Side-chain swaps in a minibinder against a Kosmotoga BadM/Rrf2 regulator

The target was a BadM/Rrf2 family transcriptional regulator from Kosmotoga.

Target sequence: MLIQKTVRYALRILVKLSIENRALNSKEISLSENLDHGFTLKILYYLKKAGLVRAIRGRKGGYALAKNPEDITITKIFEAIPDVEERLIDCDTSCKFHKECYVKDFWELTNHIIGYTFSNVSIANIINNNFKEKIKFLEGEFHQ

Starting binder sequence: SRLKRILRKAINAKDPADVLEYSFYVIFEIKVNGEGEEYFDDPEEAKELVELLKRLEEKLKKLN

A model of the two together, with the target as the first chain:
């Protein structure tokens, strides 16, 4: 599907960290976002490994953004999460039997548009009023 | 077609934020219609859609 559950949860965690603008521990994050704690830890591991969050040790430790919200795009979230891709359809599968066709071009161009769109939309854009409806699309599509 | 209208809005938008917004609507429209099977019933319609998608791709490239 277009936006897998792991990517959606990663997006919610990053938005939360950006809004709070402080370190939050994993329990604070999971409770605040009503997310499974074990799954939250897994996502934080991936985001840390990708350099999108950093762990802060000590008494007031937790997780904070490692980059400015304007530098964290939706594409970077997809790159951080294993086994997910910014695609609607795998062109190789859909085009095996239609070599000379606009069907292949249609899906290749659609996948490129997804990539360019998501590479230009940052956490900062989502938090700003211009993209609040985009958050609804992402969550609404997967809550039903 | 509705997809063509949305594509033209994205291509003709002046504000980069509007280009991105209409591009989300293009993606959503294609998603809602499933695998896009309807788009290929008429070859002339399909060719026009491919050209509009190509123009949108080029416009999105320029946002960087």
């Amino acid at each position: 599907m277009l936006i897998q559950k792991t990517v959606r949860y990663a997006l919610r965690i990053l938005v939360k960290l950006s809004i709070e603008n402080r370190a939050l521990n994993s329990k604070e994050i999971s409770l605040s976002e009503n997310l499974d704690h074990g799954f939250t830890l897994k996502i934080l591991y991936y985001l840390k490994k990708a350099g999108l969050v950093r762990a802060i040790r000590g008494r007031k430790g937790g997780y904070a953004l490692a980059k400015n919200p304007e530098d964290i795009t939706i594409t970077k979230i997809f790159e951080a999460i294993p086994d997910v891709e910014e695609r609607l359809i795998d062109c190789d599968t859909s085009c095996k039997f239609h070599k000379e066709c606009y069907v292949k071009d249609f899906w290749e161009l659609t996948n490129h548009i997804i990539g360019y769109t998501f590479s230009n939309v940052s956490i900062a854009n989502i938090i700003n009023n211009n993209f609040k409806e985009k958050i609804k699309f992402l969550e609404g599509e997967f809550h039903q | 077609s509705r997809l063509k209208r949305i594509l033209r809005k994205a291509i003709n938008a002046k504000d980069p934020a509007d280009v991105l917004e209409y591009s989300f609507y293009v993606i959503f429209e294609i998603k809602v219609n499933g695998e896009g099977e309807e788009y290929f019933d008429d070859p002339e319609e399909a060719k026009e859609l491919v050209e509009l998608l190509k123009r949108l791709e080029e416009k999105l490239k320029k946002l960087n």

All structures, and all verdicts on whether a swap helped, hurt or left binding alone, were computed rather than measured.

1. The predicted outcome of E21I in the binder was a gain in binding. Glu21, on helix 2, had formed a salt bridge with the target's Lys134. Isoleucine gave that up but stayed against the lysine and also reached the target's Phe131, suggesting that nonpolar contact was worth more here than the charge pair. This variant became the running best.

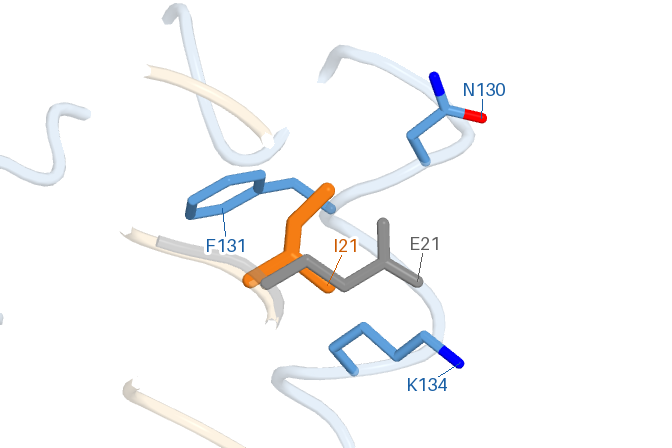
E21I beside target Asn130, Phe131 and Lys134, with the old side chain gray, the new one orange and target residues blue. Throughout, dashed lines are the polar contacts of just the one model drawn; the discussion ignores those that don't recur across predictions.

2. Once F28A was introduced, the modelled binder became neither tighter nor weaker. Removing the helix 2 ring cost its contact with target Phe137. Meanwhile, binder Asp18 paired with target Lys134 and binder Ile21 reached target Ile135, which may have compensated. The swap was not kept.

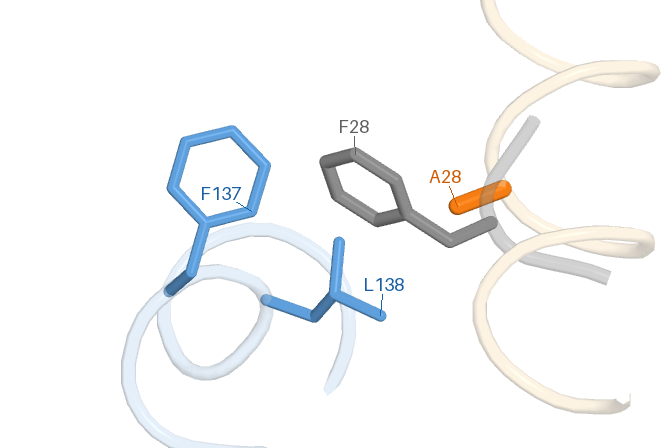
F28A beside target Phe137 and Leu138.

3. Introduced together, A46L and K54R improved the predicted affinity. On helix 4, Ala46 had touched only the target's Tyr102, whereas leucine extended to Val103 and Phe106 as well. Arg54 lay against target Leu109, as the lysine had. Fuller coverage of a hydrophobic patch is a plausible reason, although neither swap was tested alone. Both entered the running best.

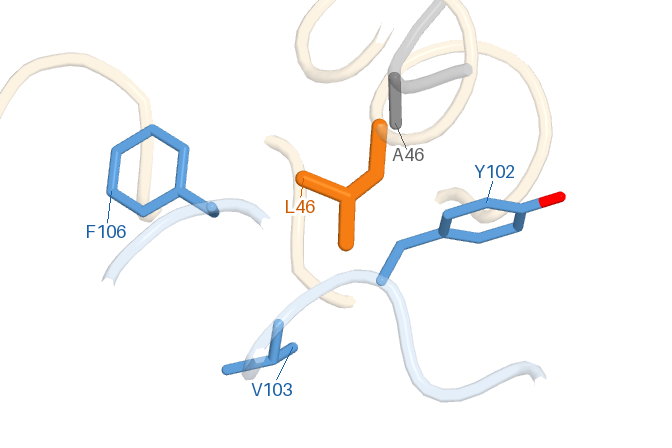
A46L with target Tyr102, Val103 and Phe106.

4. The computed outcome of F28A with E35I was a loss of binding. In the binder's loop, Glu35 had only grazed the target's Phe106, while isoleucine met Val103, Phe106 and Trp107. However, binder Phe40 lost both of those aromatics, and binder Glu37 lost the tryptophan. Ala28 still touched target Phe137. The contacts did not single out a cause, and the pair was dropped.

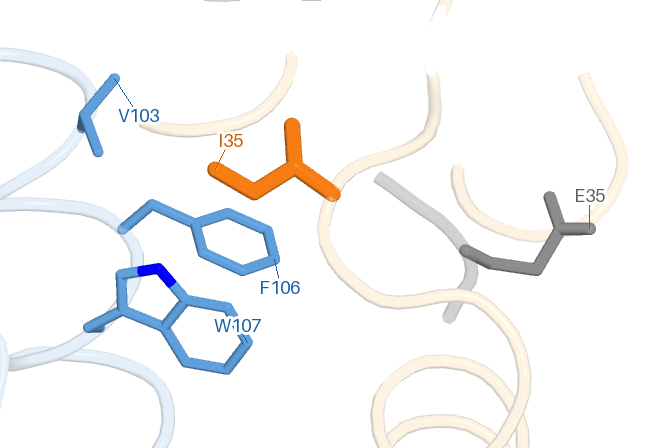
E35I with target Val103, Phe106 and Trp107, the old binder overlaid on the new pose.

5. With F24L, K31Q, V32E and E35I in place, the binder was predicted to bind more tightly. Leu24 covered less of the target than phenylalanine had, but kept Thr117, Phe118 and Phe131 and added Phe142, which binder Phe28 also reached. Gln31 preserved the lysine's hydrogen bond to the backbone of target Leu2, while Glu32 gave up valine's contact with that residue. Ile35 again met target Val103, Phe106 and Trp107. No single swap could be credited, and all four joined the running best.

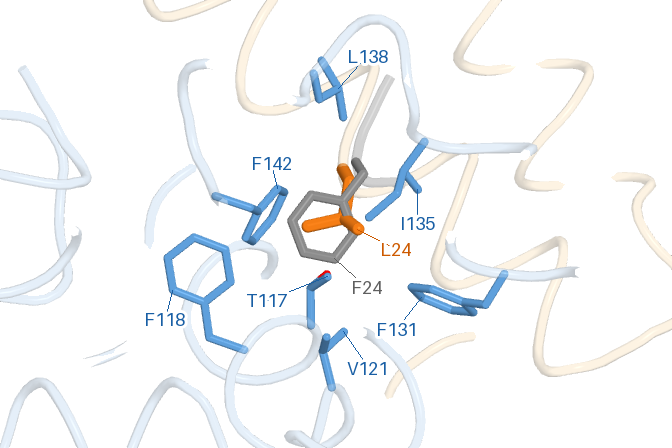
F24L among target residues including Thr117, Phe118, Phe131 and Phe142.

6. Together, L20F and L53E compromised the predicted affinity. Leu20 had touched the target's Thr117, Asn120 and Val121, but phenylalanine retained only Asn120. Glu53 gained hydrogen bonds to target Thr110, yet placed a carboxylate among the target's Phe106, Leu109 and Ile113. Either a poorly fitting ring or the cost of stripping water from a charge could explain the loss. Neither swap was kept.

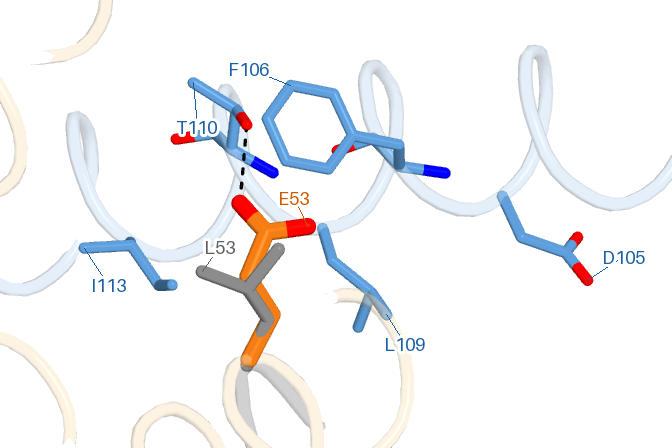
L53E near target Phe106, Leu109, Thr110 and Ile113.

7. The result of A17L with I27A was weaker predicted binding. Leu17 reached the target's Phe131 and Lys134, where alanine had hardly made contact. Ala27, however, kept only target Ile114, losing Ile113 and Thr117. The added contact at the edge probably could not repay a hollow in the middle of the interface. The running best stood.

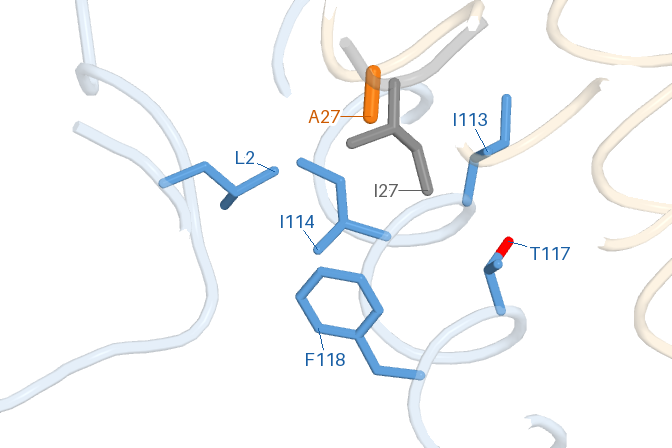
I27A near target Ile113, Ile114 and Thr117.

8. Once Y25W, I30W, Q31H and E57Y were introduced, the modelled binder became far weaker, and its pose shifted. Trp30 lost the target's Phe106 and Trp107 and lay against Thr110, Ile113 and Ile114. Trp25 lost a hydrogen bond to the backbone of target Lys134, Tyr57 lost one to target His112, and His31 bonded to the target backbone at Ile3 instead of Leu2. Extra bulk and disrupted polar contacts may both have contributed. All four were discarded.

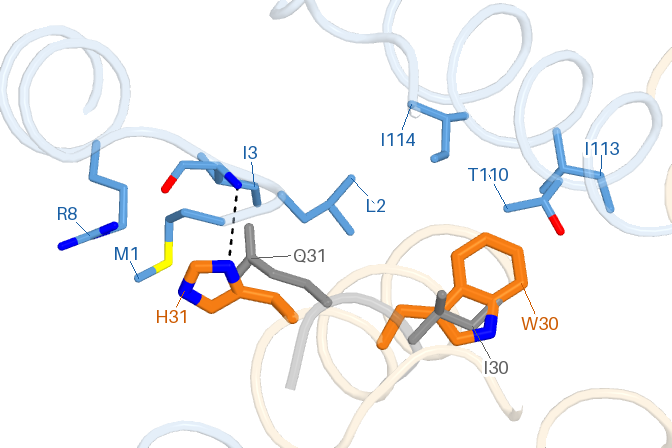
Q31H and I30W near target Leu2, Ile3, Thr110, Ile113 and Ile114, the old binder overlaid on the new pose.

9. On its own, I35A lowered the computed affinity. Alanine held on to the target's Trp107 but could not reach Val103 or Phe106. Binder Leu3, Tyr39 and Phe40 picked up contact with that phenylalanine without making good the loss, which suggests that the loop needed a sizeable nonpolar side chain of its own. Ile35 stayed.

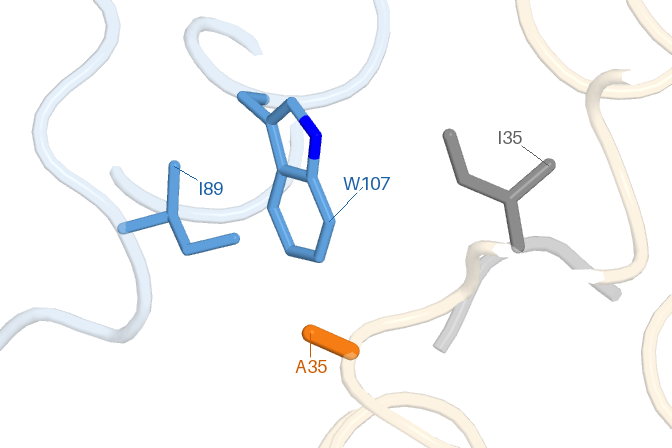
I35A with target Ile89 and Trp107, the old binder overlaid on the new pose.

10. The predicted outcome of I30K, K47P, R54N and K61D was a large loss of binding. The variant could not be placed reliably on the target, so there were no new contacts to interpret. Lysine replaced an isoleucine that had rested against target Phe106 and Trp107, and proline could have disrupted helix 4, but these remain chemical guesses. None was carried forward.

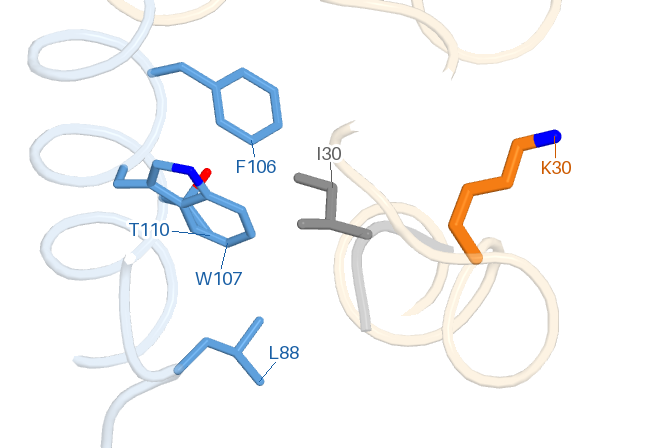
I30K with target Leu88, Phe106, Trp107 and Thr110, the variant overlaid on the earlier design's pose.

11. After I27V and R54E, the binder was expected to bind about as tightly as before. Val27 kept only target Ile114, and Glu54 still lay against target Leu109 despite the reversed charge. Ala27 had lost the same target neighbours in variant 7, so those contacts alone did not explain that result. Valine may simply have filled more of the space. The running best was unchanged.

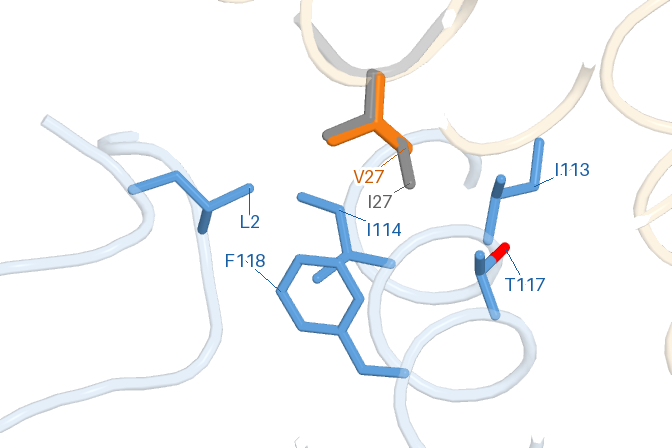
I27V near target Ile113, Ile114 and Thr117.

12. Introduced into the binder, L24M reduced the predicted affinity. Leucine had nestled among the target's Thr117, Phe118, Phe131 and Phe142, whereas methionine touched only Val121. Binder Phe28 also lost target Phe142. Both side chains are hydrophobic, so leucine's branched shape probably suited this aromatic cluster better. Leu24 was retained.

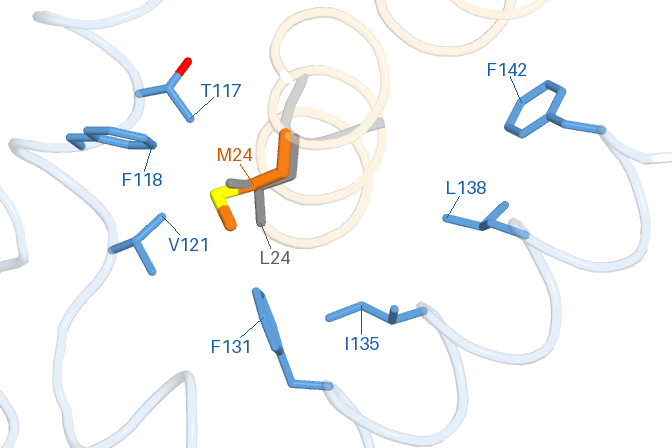
L24M among target Thr117, Phe118, Val121, Phe131 and Phe142.

13. Combining I35E with L56A led to a computed loss of binding. Glu35 made no lasting contact with the target, and Ala56 only brushed target Ile113, which leucine had rested against. Binder Phe40 regained target Phe106 and Trp107, apparently without compensating. Both swaps removed nonpolar contact, so either could have been responsible, and neither was kept.

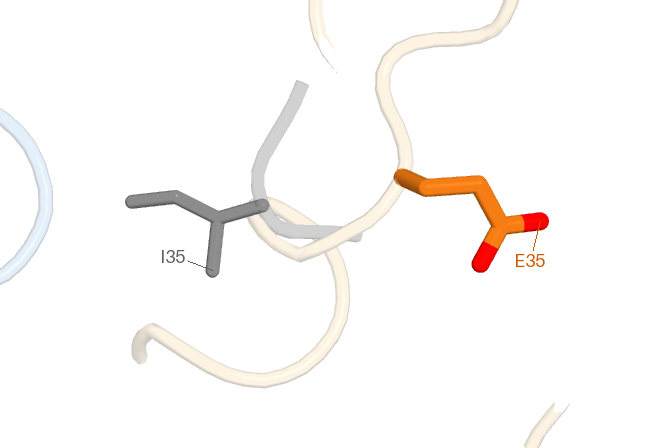
I35E with the old binder overlaid on the new pose and no target residue near enough to draw.

14. Once F40Q was introduced, the modelled binder became weaker. Phe40, on helix 3, had leaned on target Val103, while glutamine found no stable partner on the target. The ring may have mattered through that modest contact or by supporting the binder's neighbouring loop. It remained in the running best.

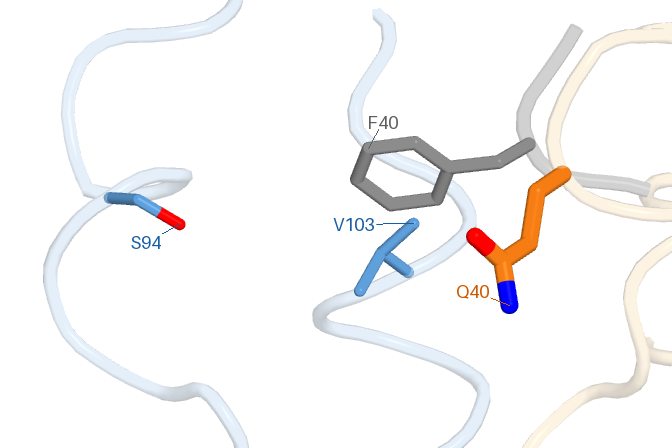
F40Q with target Ser94 and Val103.

15. Introduced together, I21Y and E57H severely compromised the predicted affinity. Tyr21 kept the target's Phe131 and Lys134 but lost Ile135. His57 had the same neighbours as glutamate, without the hydrogen bond to target His112. These small changes did not fully explain so large a drop, and the pair was rejected.

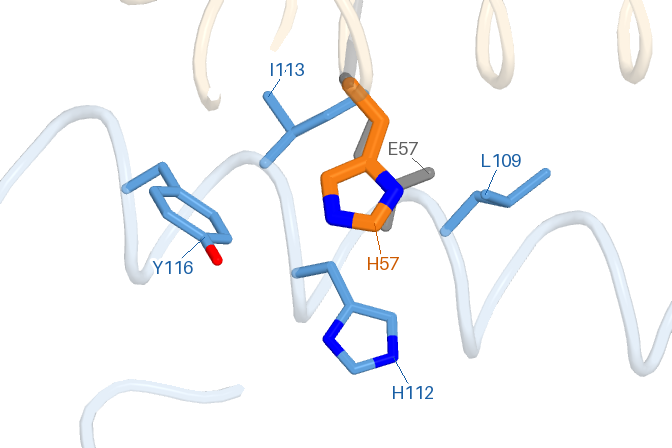
E57H with target Leu109, His112, Ile113 and Tyr116.

16. The outcome of Q31I was a large loss of predicted binding. Isoleucine touched the target's Ile3 and Leu88, but its side chain could not replace glutamine's hydrogen bond to the Leu2 backbone. Binder Ile35 also came away from target Val103 and Phe106. This single swap suggested that the polar link helped anchor the end of helix 2 and the following loop. Gln31 stayed.

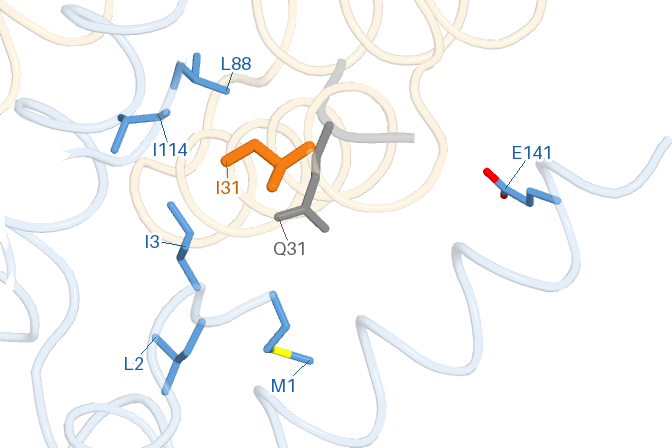
Q31I near target Met1, Leu2, Ile3 and Leu88.

17. With L60Y in place, the binder was predicted to bind more weakly. Tyrosine met the target's Ile113 and Tyr116, just as leucine had. However, binder Lys61 lost target Tyr116, and the binder's distant Ile35 lost target Val103 and Phe106. The larger ring may have nudged the binder out of its snug fit. The swap was not kept.

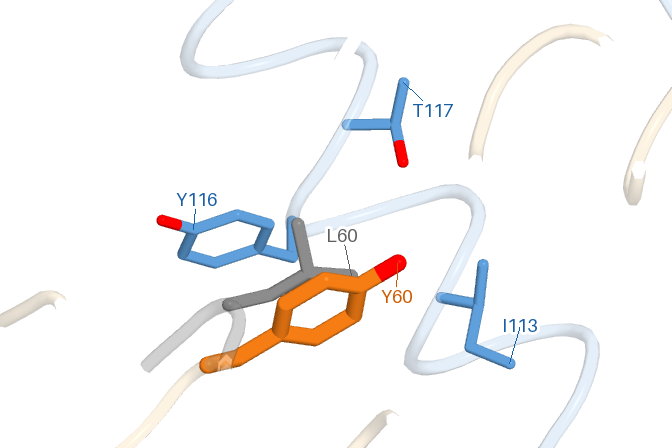
L60Y with target Ile113, Tyr116 and Thr117.

The overall best was variant 5, which carried E21I, F24L, K31Q, V32E, E35I, A46L and K54R. It was predicted to bind far better than the starting design, with a confidently modelled interface.

Final binder sequence: SRLKRILRKAINAKDPADVLIYSLYVIFEIQENGIGEEYFDDPEELKELVELLRRLEEKLKKLN

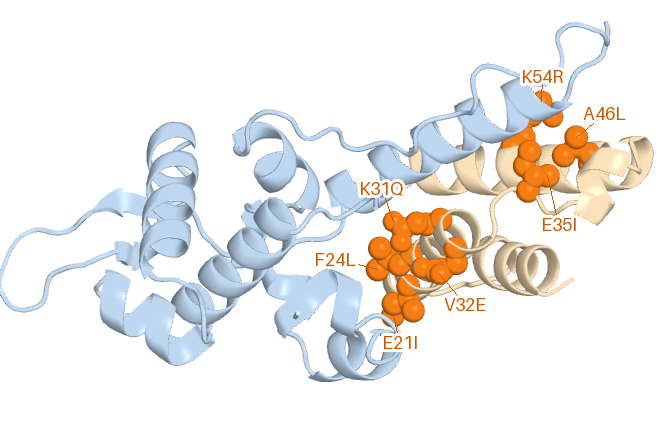
The final complex, with the target pale blue, the binder pale orange and side chains that differ from the start as orange spheres.

Against this target, the predictions favored a mostly nonpolar face built from medium-sized side chains. On binder helix 2, that meant Ile21 and Leu24 around target Phe131, isoleucine or valine at position 27 against target Ile114, and Ile30 against target Phe106 and Trp107. Binder Ile35 and Phe40 covered the patch around target Val103, and alanine at the first or glutamine at the second was disfavored. On helix 4, Leu46, Val50, Leu53, Leu56 and Leu60 followed the target helix from Tyr102 to Tyr116.

Among polar contacts, the predictions most clearly favored a hydrogen-bonding residue such as glutamine at binder position 31, facing the backbone of target Leu2. The bonds from binder Glu57 to target His112 and from binder Tyr25 to the backbone of target Lys134 also looked worth preserving, although those positions were changed only in combinations. Binder position 54 appeared to tolerate either charge.

The predictions argued against methionine at binder position 24, isoleucine at 31 and tyrosine at 60, even though each still touched the target. With less certainty, since other swaps came along, they also disfavored charges at positions 30, 35 and 53, bulky rings at 20, 21 and 30, and proline within helix 4.